Interviewer: The target is a DUF2087 domain-containing protein from Lactobacillales: MDITGSFKDSRLQVILRKQKAKEALFEALIDRFEFGRDYSEKEVNEVLAAVYNDYAILRRYLVDTGRLGRDPYGQHYWRAEKKD

The starting binder is a nanobody, numbered sequentially along its chain: QVQLQESGGGLVQAGGSLRLSCAASGNTDNIRFMGWYRQAPGKEREFVAGISRRGRTSYADSVKGRFTISRDNAKNTVYLQMNSLKPEDTAVYYCAVAIERYGGGVYTYYYWGQGTQVTVSS

Predicted starting complex, target first:
């Protein structure tokens, strides 16, 4: 929640250069997704676009960090359930 | 490891039907997605149909209304019913699954079948 002011403005790029701020951002972003729900790529983009105009970079990071899972071609997305 | 066994391919005349099956075995806990992809000679592999763990389906525009994906979760098996087949459907069809694993983080692993040939003659 301490990164709420980072959403919705151009300062997001500066914050994303700092690794610790990036982790906090992605933890806040993934909480916008429901467990157990299947999303199309368009639906994922809609959730993320509420936060930042360049939602494709956010989606890529969420997938690359394992917070979102998807099929090989991005037709289905889901929130990853939990860590060990 | 996970093994995928595809079946149901073959030669069929245009307008005909085939039903593909793909059974997953081995360490199949946490399958989140099962789907079908295809690759025709000289073309890139493309998505055909997919089904999520909760049963949400999606289809490529070129197959909507003709193909139906379904699954039997007890058997970890996905099916593709292909009706009104056209010569353009000729391809090698691949099954894929996405599996969620845990250990030092959360990882999605993909497993692919070896493919089954579907040939639709005019």

Designer: Every structure and binding effect here is inferred by computation, and none is measured.

Interviewer: How would you rate Ser58Ala in the binder's CDR2: does it help, hurt or make no difference?

Designer: It is predicted to hurt badly. Ser58 lies against the target's His76 and hydrogen-bonds to it. Alanine lacks the hydroxyl, which may be the cause, but the variant cannot be placed reliably on the target, so its contacts are unknown. The starting design remains our reference, the best design so far.

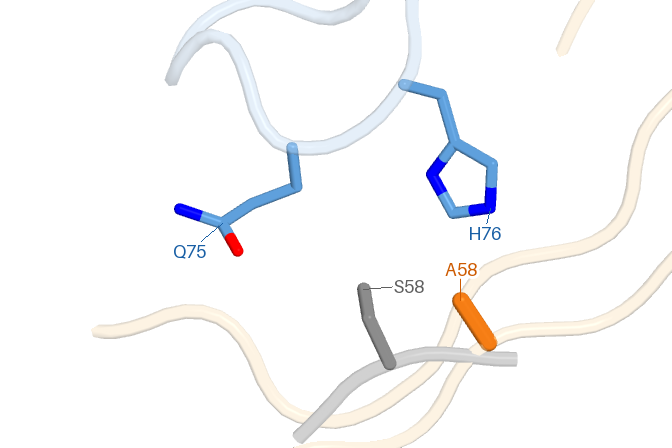
Ser58Ala near the target's Gln75 and His76, with the old side chain in gray, the new one in orange and target residues in blue. The close-ups each come from a single predicted structure, whose polar contacts are dashed; the text follows the consensus of the predictions, so the two can differ.

Interviewer: Is Phe33Tyr, in CDR1, an upgrade over the reference?

Designer: No, it's modelled as a sideways move. Phe33 rests against the target's Asp71, His76 and Trp78. Tyrosine keeps those neighbours and reaches Pro72, while binder Ser52 gains a hydrogen bond to target Asp38. The shared aromatic ring probably does the useful work, and the reference keeps phenylalanine.

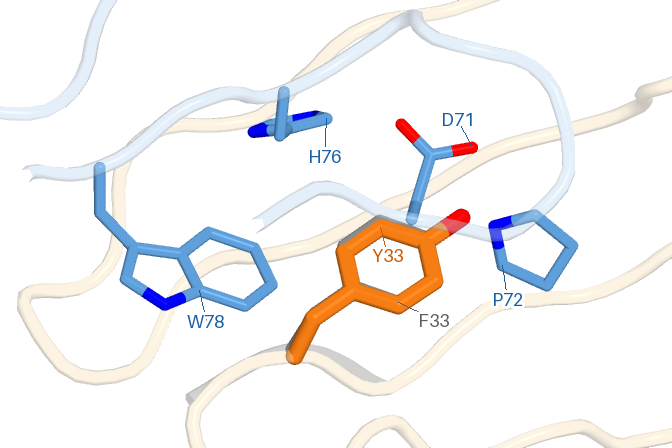
Phe33Tyr with the target's Asp71, Pro72, His76 and Trp78.

Interviewer: Would you classify Tyr109Glu, in CDR3, as affinity-enhancing, affinity-reducing or neutral?

Designer: Affinity-enhancing, by prediction. Neither residue makes lasting contact with the target. Elsewhere, the binder's Arg45 and Trp112 settle against target Tyr73, and binder Glu100 loses its hydrogen bond to target Trp78. The effect may be indirect, as the contacts don't clearly explain it. Glu109 joins the reference.

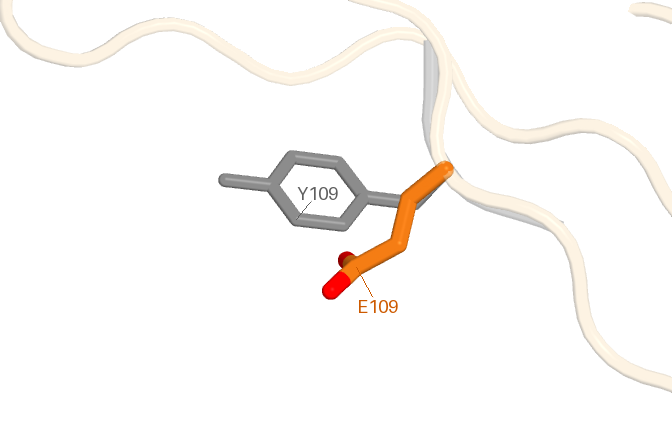
Tyr109Glu, with no target residue near enough to be drawn.

Interviewer: Does Tyr110His, next door, do anything to binding?

Designer: Yes, it strengthens predicted binding. Tyr110 hydrogen-bonds to the backbone of the target's Arg70 and lies along Arg70, Asp71 and Pro72. Histidine preserves that bond and the contact with Asp71 and Pro72, but no longer leans on Arg70. A smaller polar ring may make the same bond more comfortably. His110 is carried forward.

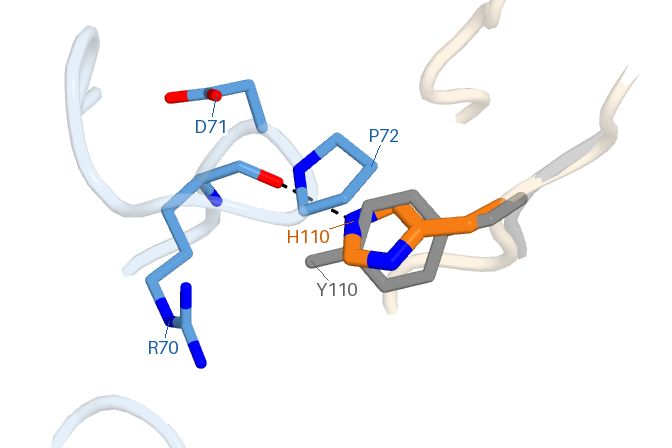
Tyr110His beside the target's Arg70, Asp71 and Pro72.

Interviewer: What would you expect from Tyr107Arg, also in CDR3?

Designer: Expect stronger binding, probably. Tyr107 only grazes the target's Gly66, and arginine finds no consistent partner. The hydrogen bond from binder Glu100 to target Trp78 returns, but the design improved earlier while losing it, so the gain remains unexplained. The reference takes on Arg107.

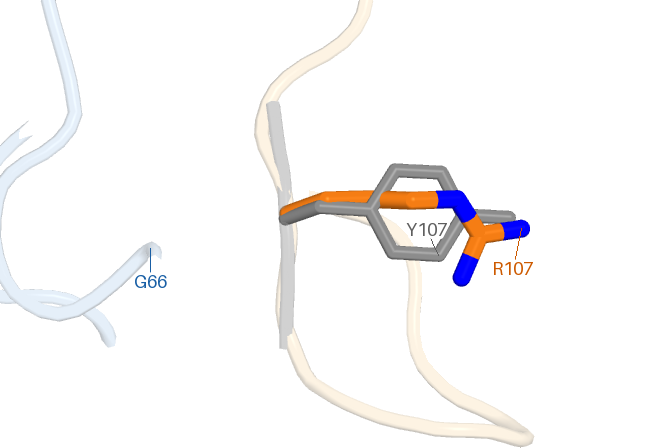
Tyr107Arg with the target's Gly66.

Interviewer: Would Val106Thr, in the same loop, help or hurt the interaction?

Designer: It helps, according to the predictions. Val106 sits against the target's Gly66 and Ala80. Threonine has a similar branched shape but carries a hydroxyl, and it engages the end of the target chain instead. It rests on Lys82, hydrogen-bonds to the backbones of Lys82 and Asp84, and bonds further with Asp84 through both its own backbone and its side chain.

The surrounding loop joins in. The backbones of binder Gly103 and Gly105 bond to target Asp84, and binder Tyr102 shifts from target Lys83 to Lys82. This network plausibly outweighs losing Glu100's bond to target Trp78 again. Thr106 enters the reference.

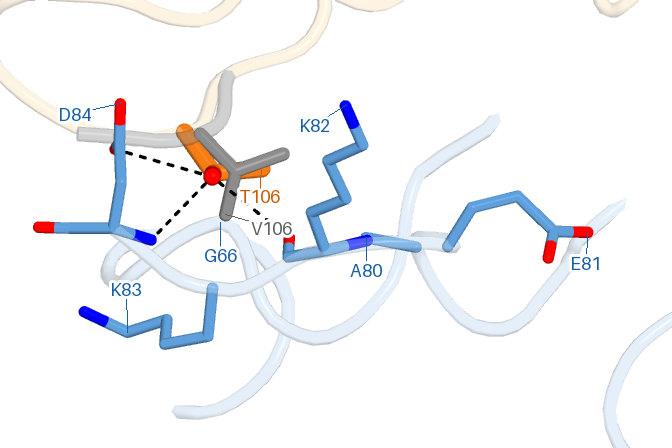
Val106Thr with the target's Gly66 and the stretch from Ala80 to Asp84.

Interviewer: How do you rate Tyr102Arg in CDR3: helpful, harmful or neutral?

Designer: Very harmful, as modelled. Tyr102 lies against the target's Lys82, whereas arginine turns to Glu81 and forms a salt bridge. Despite that and some other new contacts, binder Gly103 and Gly105 lose their bonds to target Asp84, and Thr106 loses its bond to target Lys82. The charge pair seems a poor trade for that network, so Tyr102 stays.

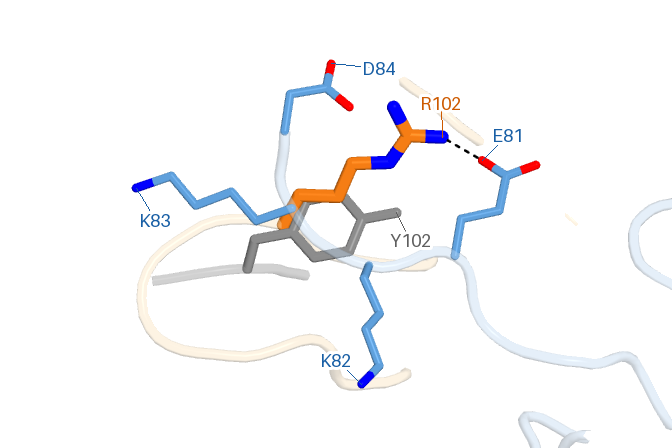
Tyr102Arg alongside the target's Glu81, Lys82, Lys83 and Asp84.

Interviewer: Does Gly50Phe, in CDR2, improve on the reference?

Designer: No, it's a large predicted downgrade. Gly50 hardly reaches the target's His76, while phenylalanine presses against it. Binder Ser52 gains a hydrogen bond to target Asp38, but binder Arg45 loses its backbone bond to target Tyr73. The added bulk may nudge the framework out of position. The reference keeps glycine.

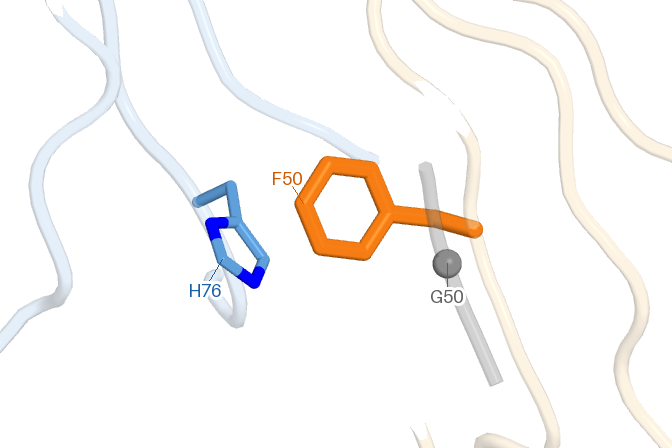
Gly50Phe next to the target's His76.

Interviewer: Where does Thr106Tyr belong: affinity-enhancing, affinity-reducing or neutral?

Designer: It is computed to be strongly affinity-reducing. Tyrosine spreads over the target's Gly66, Arg67, Ala80, Glu81 and Lys82, but makes none of threonine's hydrogen bonds. Binder Arg53 also loses its salt bridge to target Glu81, Tyr102 leaves target Lys82, and Gly103 releases target Asp84. A hydroxyl on a long ring apparently cannot replace one near the backbone. Thr106 stays.

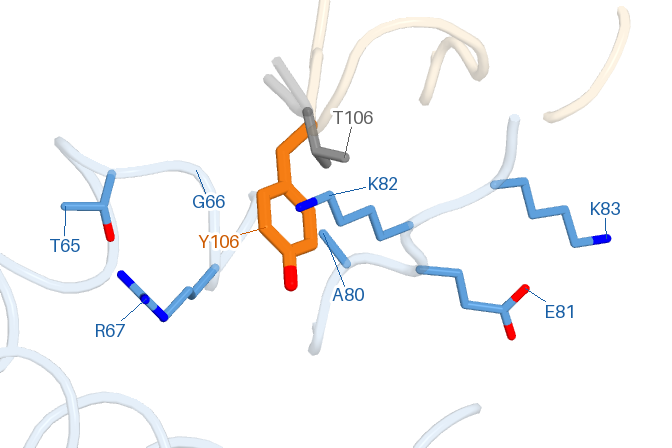
Thr106Tyr with the target's Thr65 to Arg67 and Ala80 to Lys83.

Interviewer: Does Thr106Ile change binding at all?

Designer: Yes, it weakens it in the predictions. Isoleucine settles on the target's Gly66 and Ala80, as valine does. Threonine's hydrogen bonds disappear, along with those from binder Gly103 and Gly105 to target Asp84. Branching without a hydroxyl looks insufficient, and the reference is unchanged.

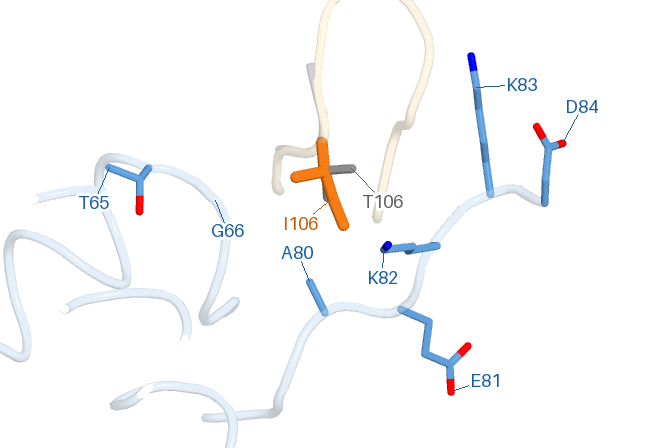
Thr106Ile with the target's Thr65, Gly66 and Ala80 to Asp84.

Interviewer: What should we expect if the binder carries Glu100Gln in CDR3?

Designer: Expect much weaker binding. Glu100 touches the target's Ala80 and hydrogen-bonds to the backbone of Glu81. Glutamine still touches Ala80 but bonds to Trp78 instead. Binder Arg107 picks up target Asp64, yet the losses include Tyr102's contact with target Lys82 and Gly103's bond to target Asp84. A carboxylate is a good acceptor for a backbone NH, and that may anchor the loop. Glu100 is retained.

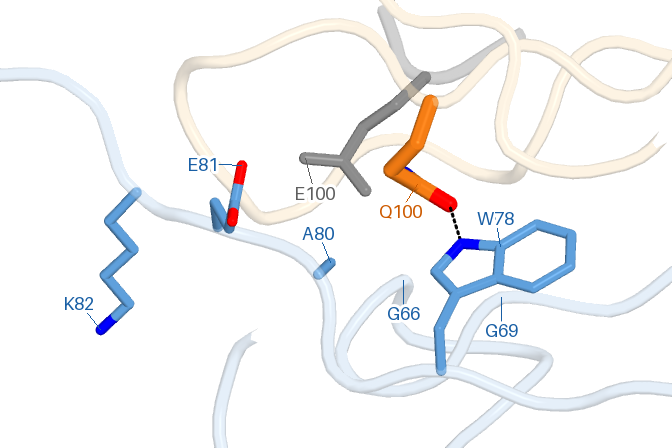
Glu100Gln among target residues including Trp78, Ala80, Glu81 and Lys82.

Interviewer: Would Ala98Gln, near the start of CDR3, help or hurt?

Designer: It is predicted to hurt a great deal. Alanine's methyl group tucks against the target's Trp78. Glutamine also reaches Asp71 and Pro72, but binder His110 loses its bond to the backbone of target Arg70, and binder Tyr37 comes away from target Pro72. The longer side chain probably crowds its neighbours, so the swap is dropped.

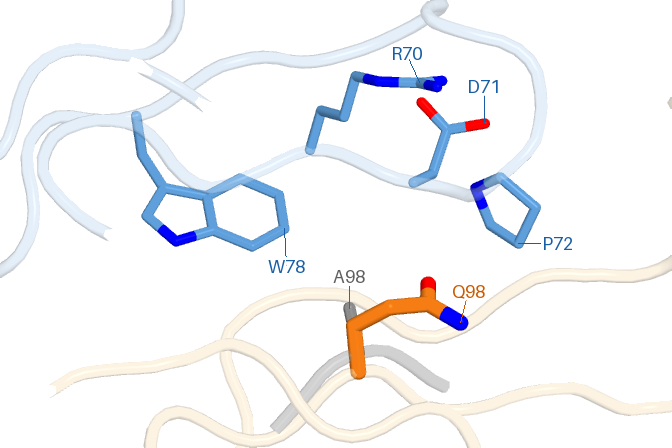
Ala98Gln with the target's Arg70, Asp71, Pro72 and Trp78.

Interviewer: Rate Thr106Ser for me: helps, hurts or neutral?

Designer: It hurts computed binding. Serine keeps a hydroxyl but bonds to the backbone of the target's Glu81, giving up Lys82 and Asp84. Binder Tyr102 slips off target Lys82, and Gly103 loses target Asp84. Taken with valine, isoleucine and tyrosine, this suggests the site prefers a hydroxyl on a short side chain, with a methyl branch to orient it. The reference keeps threonine.

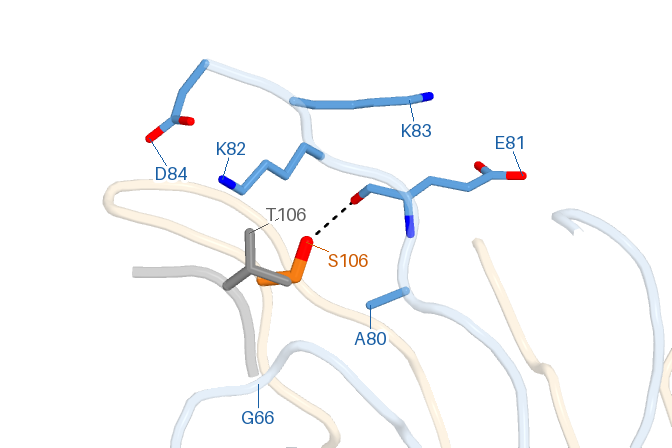
Thr106Ser with the target's Gly66 and Ala80 to Asp84.

Interviewer: Is Arg56Phe, in CDR2, a step up from the reference?

Designer: No, it's predicted to be about level. Arg56 lies on the target's Asp38, bonds to its backbone and forms a salt bridge with Glu43. Phenylalanine keeps only the surface contact with Asp38, while binder Ser52 switches from touching that residue to hydrogen-bonding with it. Perhaps that compensates, or perhaps the salt bridge contributes little. Arg56 stays.

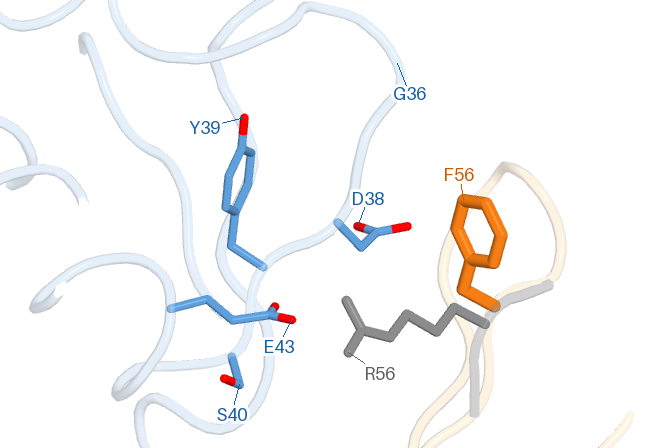
Arg56Phe near the target's Gly36, Asp38, Tyr39, Ser40 and Glu43.

Interviewer: How would you class Tyr102Glu: does it enhance affinity, reduce it or neither?

Designer: It sharply reduces modelled affinity. Glutamate touches the target's Lys83 in place of Lys82, without forming a salt bridge. Binder Thr106 loses its hold on target Lys82, and Gly105 its bond to target Asp84. Since either charge fares poorly here, tyrosine's ring lying along the lysine may be what steadies this region. The swap is not kept.

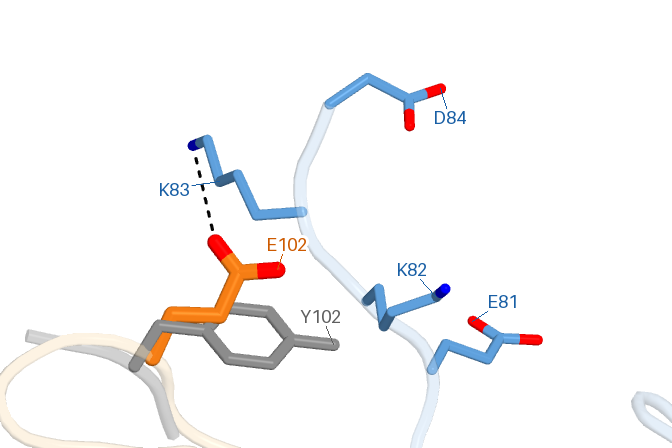
Tyr102Glu alongside the target's Glu81 to Asp84.

Interviewer: Does Ala98Tyr have any effect on binding?

Designer: Yes, it is predicted to weaken it greatly. Alanine fits against the target's Trp78, but with tyrosine no dependable bound arrangement emerges, so there are no new contacts to read. Together with the glutamine result, that points to a shortage of room. Ala98 remains.

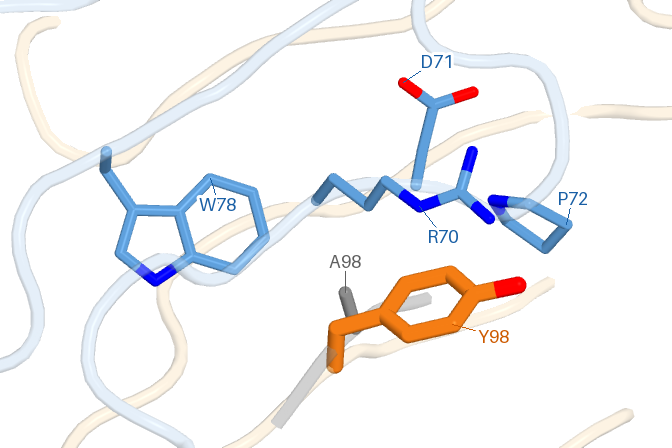
Ala98Tyr with the target's Arg70, Asp71, Pro72 and Trp78.

Interviewer: Which design comes out best overall?

Designer: The one carrying Val106Thr/Tyr107Arg/Tyr109Glu/Tyr110His, all in CDR3. It is predicted to bind far better than the starting design, and its interface is modelled with confidence.

Its sequence is: QVQLQESGGGLVQAGGSLRLSCAASGNTDNIRFMGWYRQAPGKEREFVAGISRRGRTSYADSVKGRFTISRDNAKNTVYLQMNSLKPEDTAVYYCAVAIERYGGGTRTEHYWGQGTQVTVSS

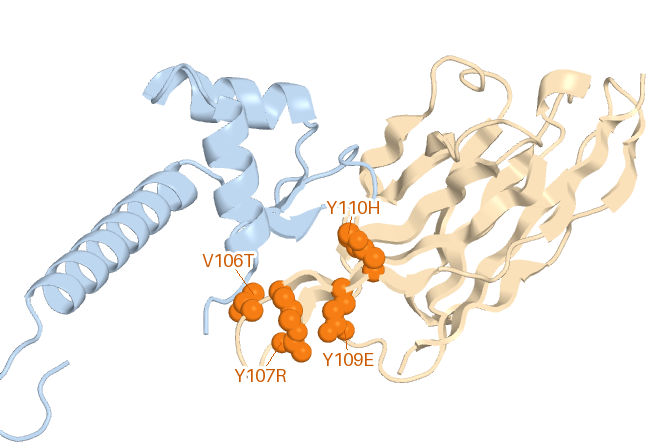
The whole final complex, with the target in pale blue, the binder in pale orange and the side chains that differ from the start as orange spheres.

Interviewer: So what does this target want from a binder?

Designer: The predictions favor a close fit over the target's Arg70 to Trp78. On the binder, that means an aromatic ring at 33, serine at 58 to bond with target His76, histidine at 110 to bond with the Arg70 backbone, and very small residues at 50 and 98. The framework's Tyr37, Arg45, Phe47 and Trp112 also cover this stretch, though no swap tests them.

They also favor a CDR3 that holds the target's tail, Ala80 to Asp84, using Glu100, Tyr102, Thr106 and the backbones of Gly103 and Gly105. Binder Arg107 and Glu109 are preferred to tyrosines for reasons the contacts leave open, and position 56 accepts either arginine or phenylalanine.

The predictions argue against bulk at 50 or 98, removing the hydroxyl at 58, glutamine at 100, a charge of either sign at 102, and replacing threonine at 106. A new salt bridge or broader contact is not expected to pay when it displaces the backbone hydrogen bonds around it.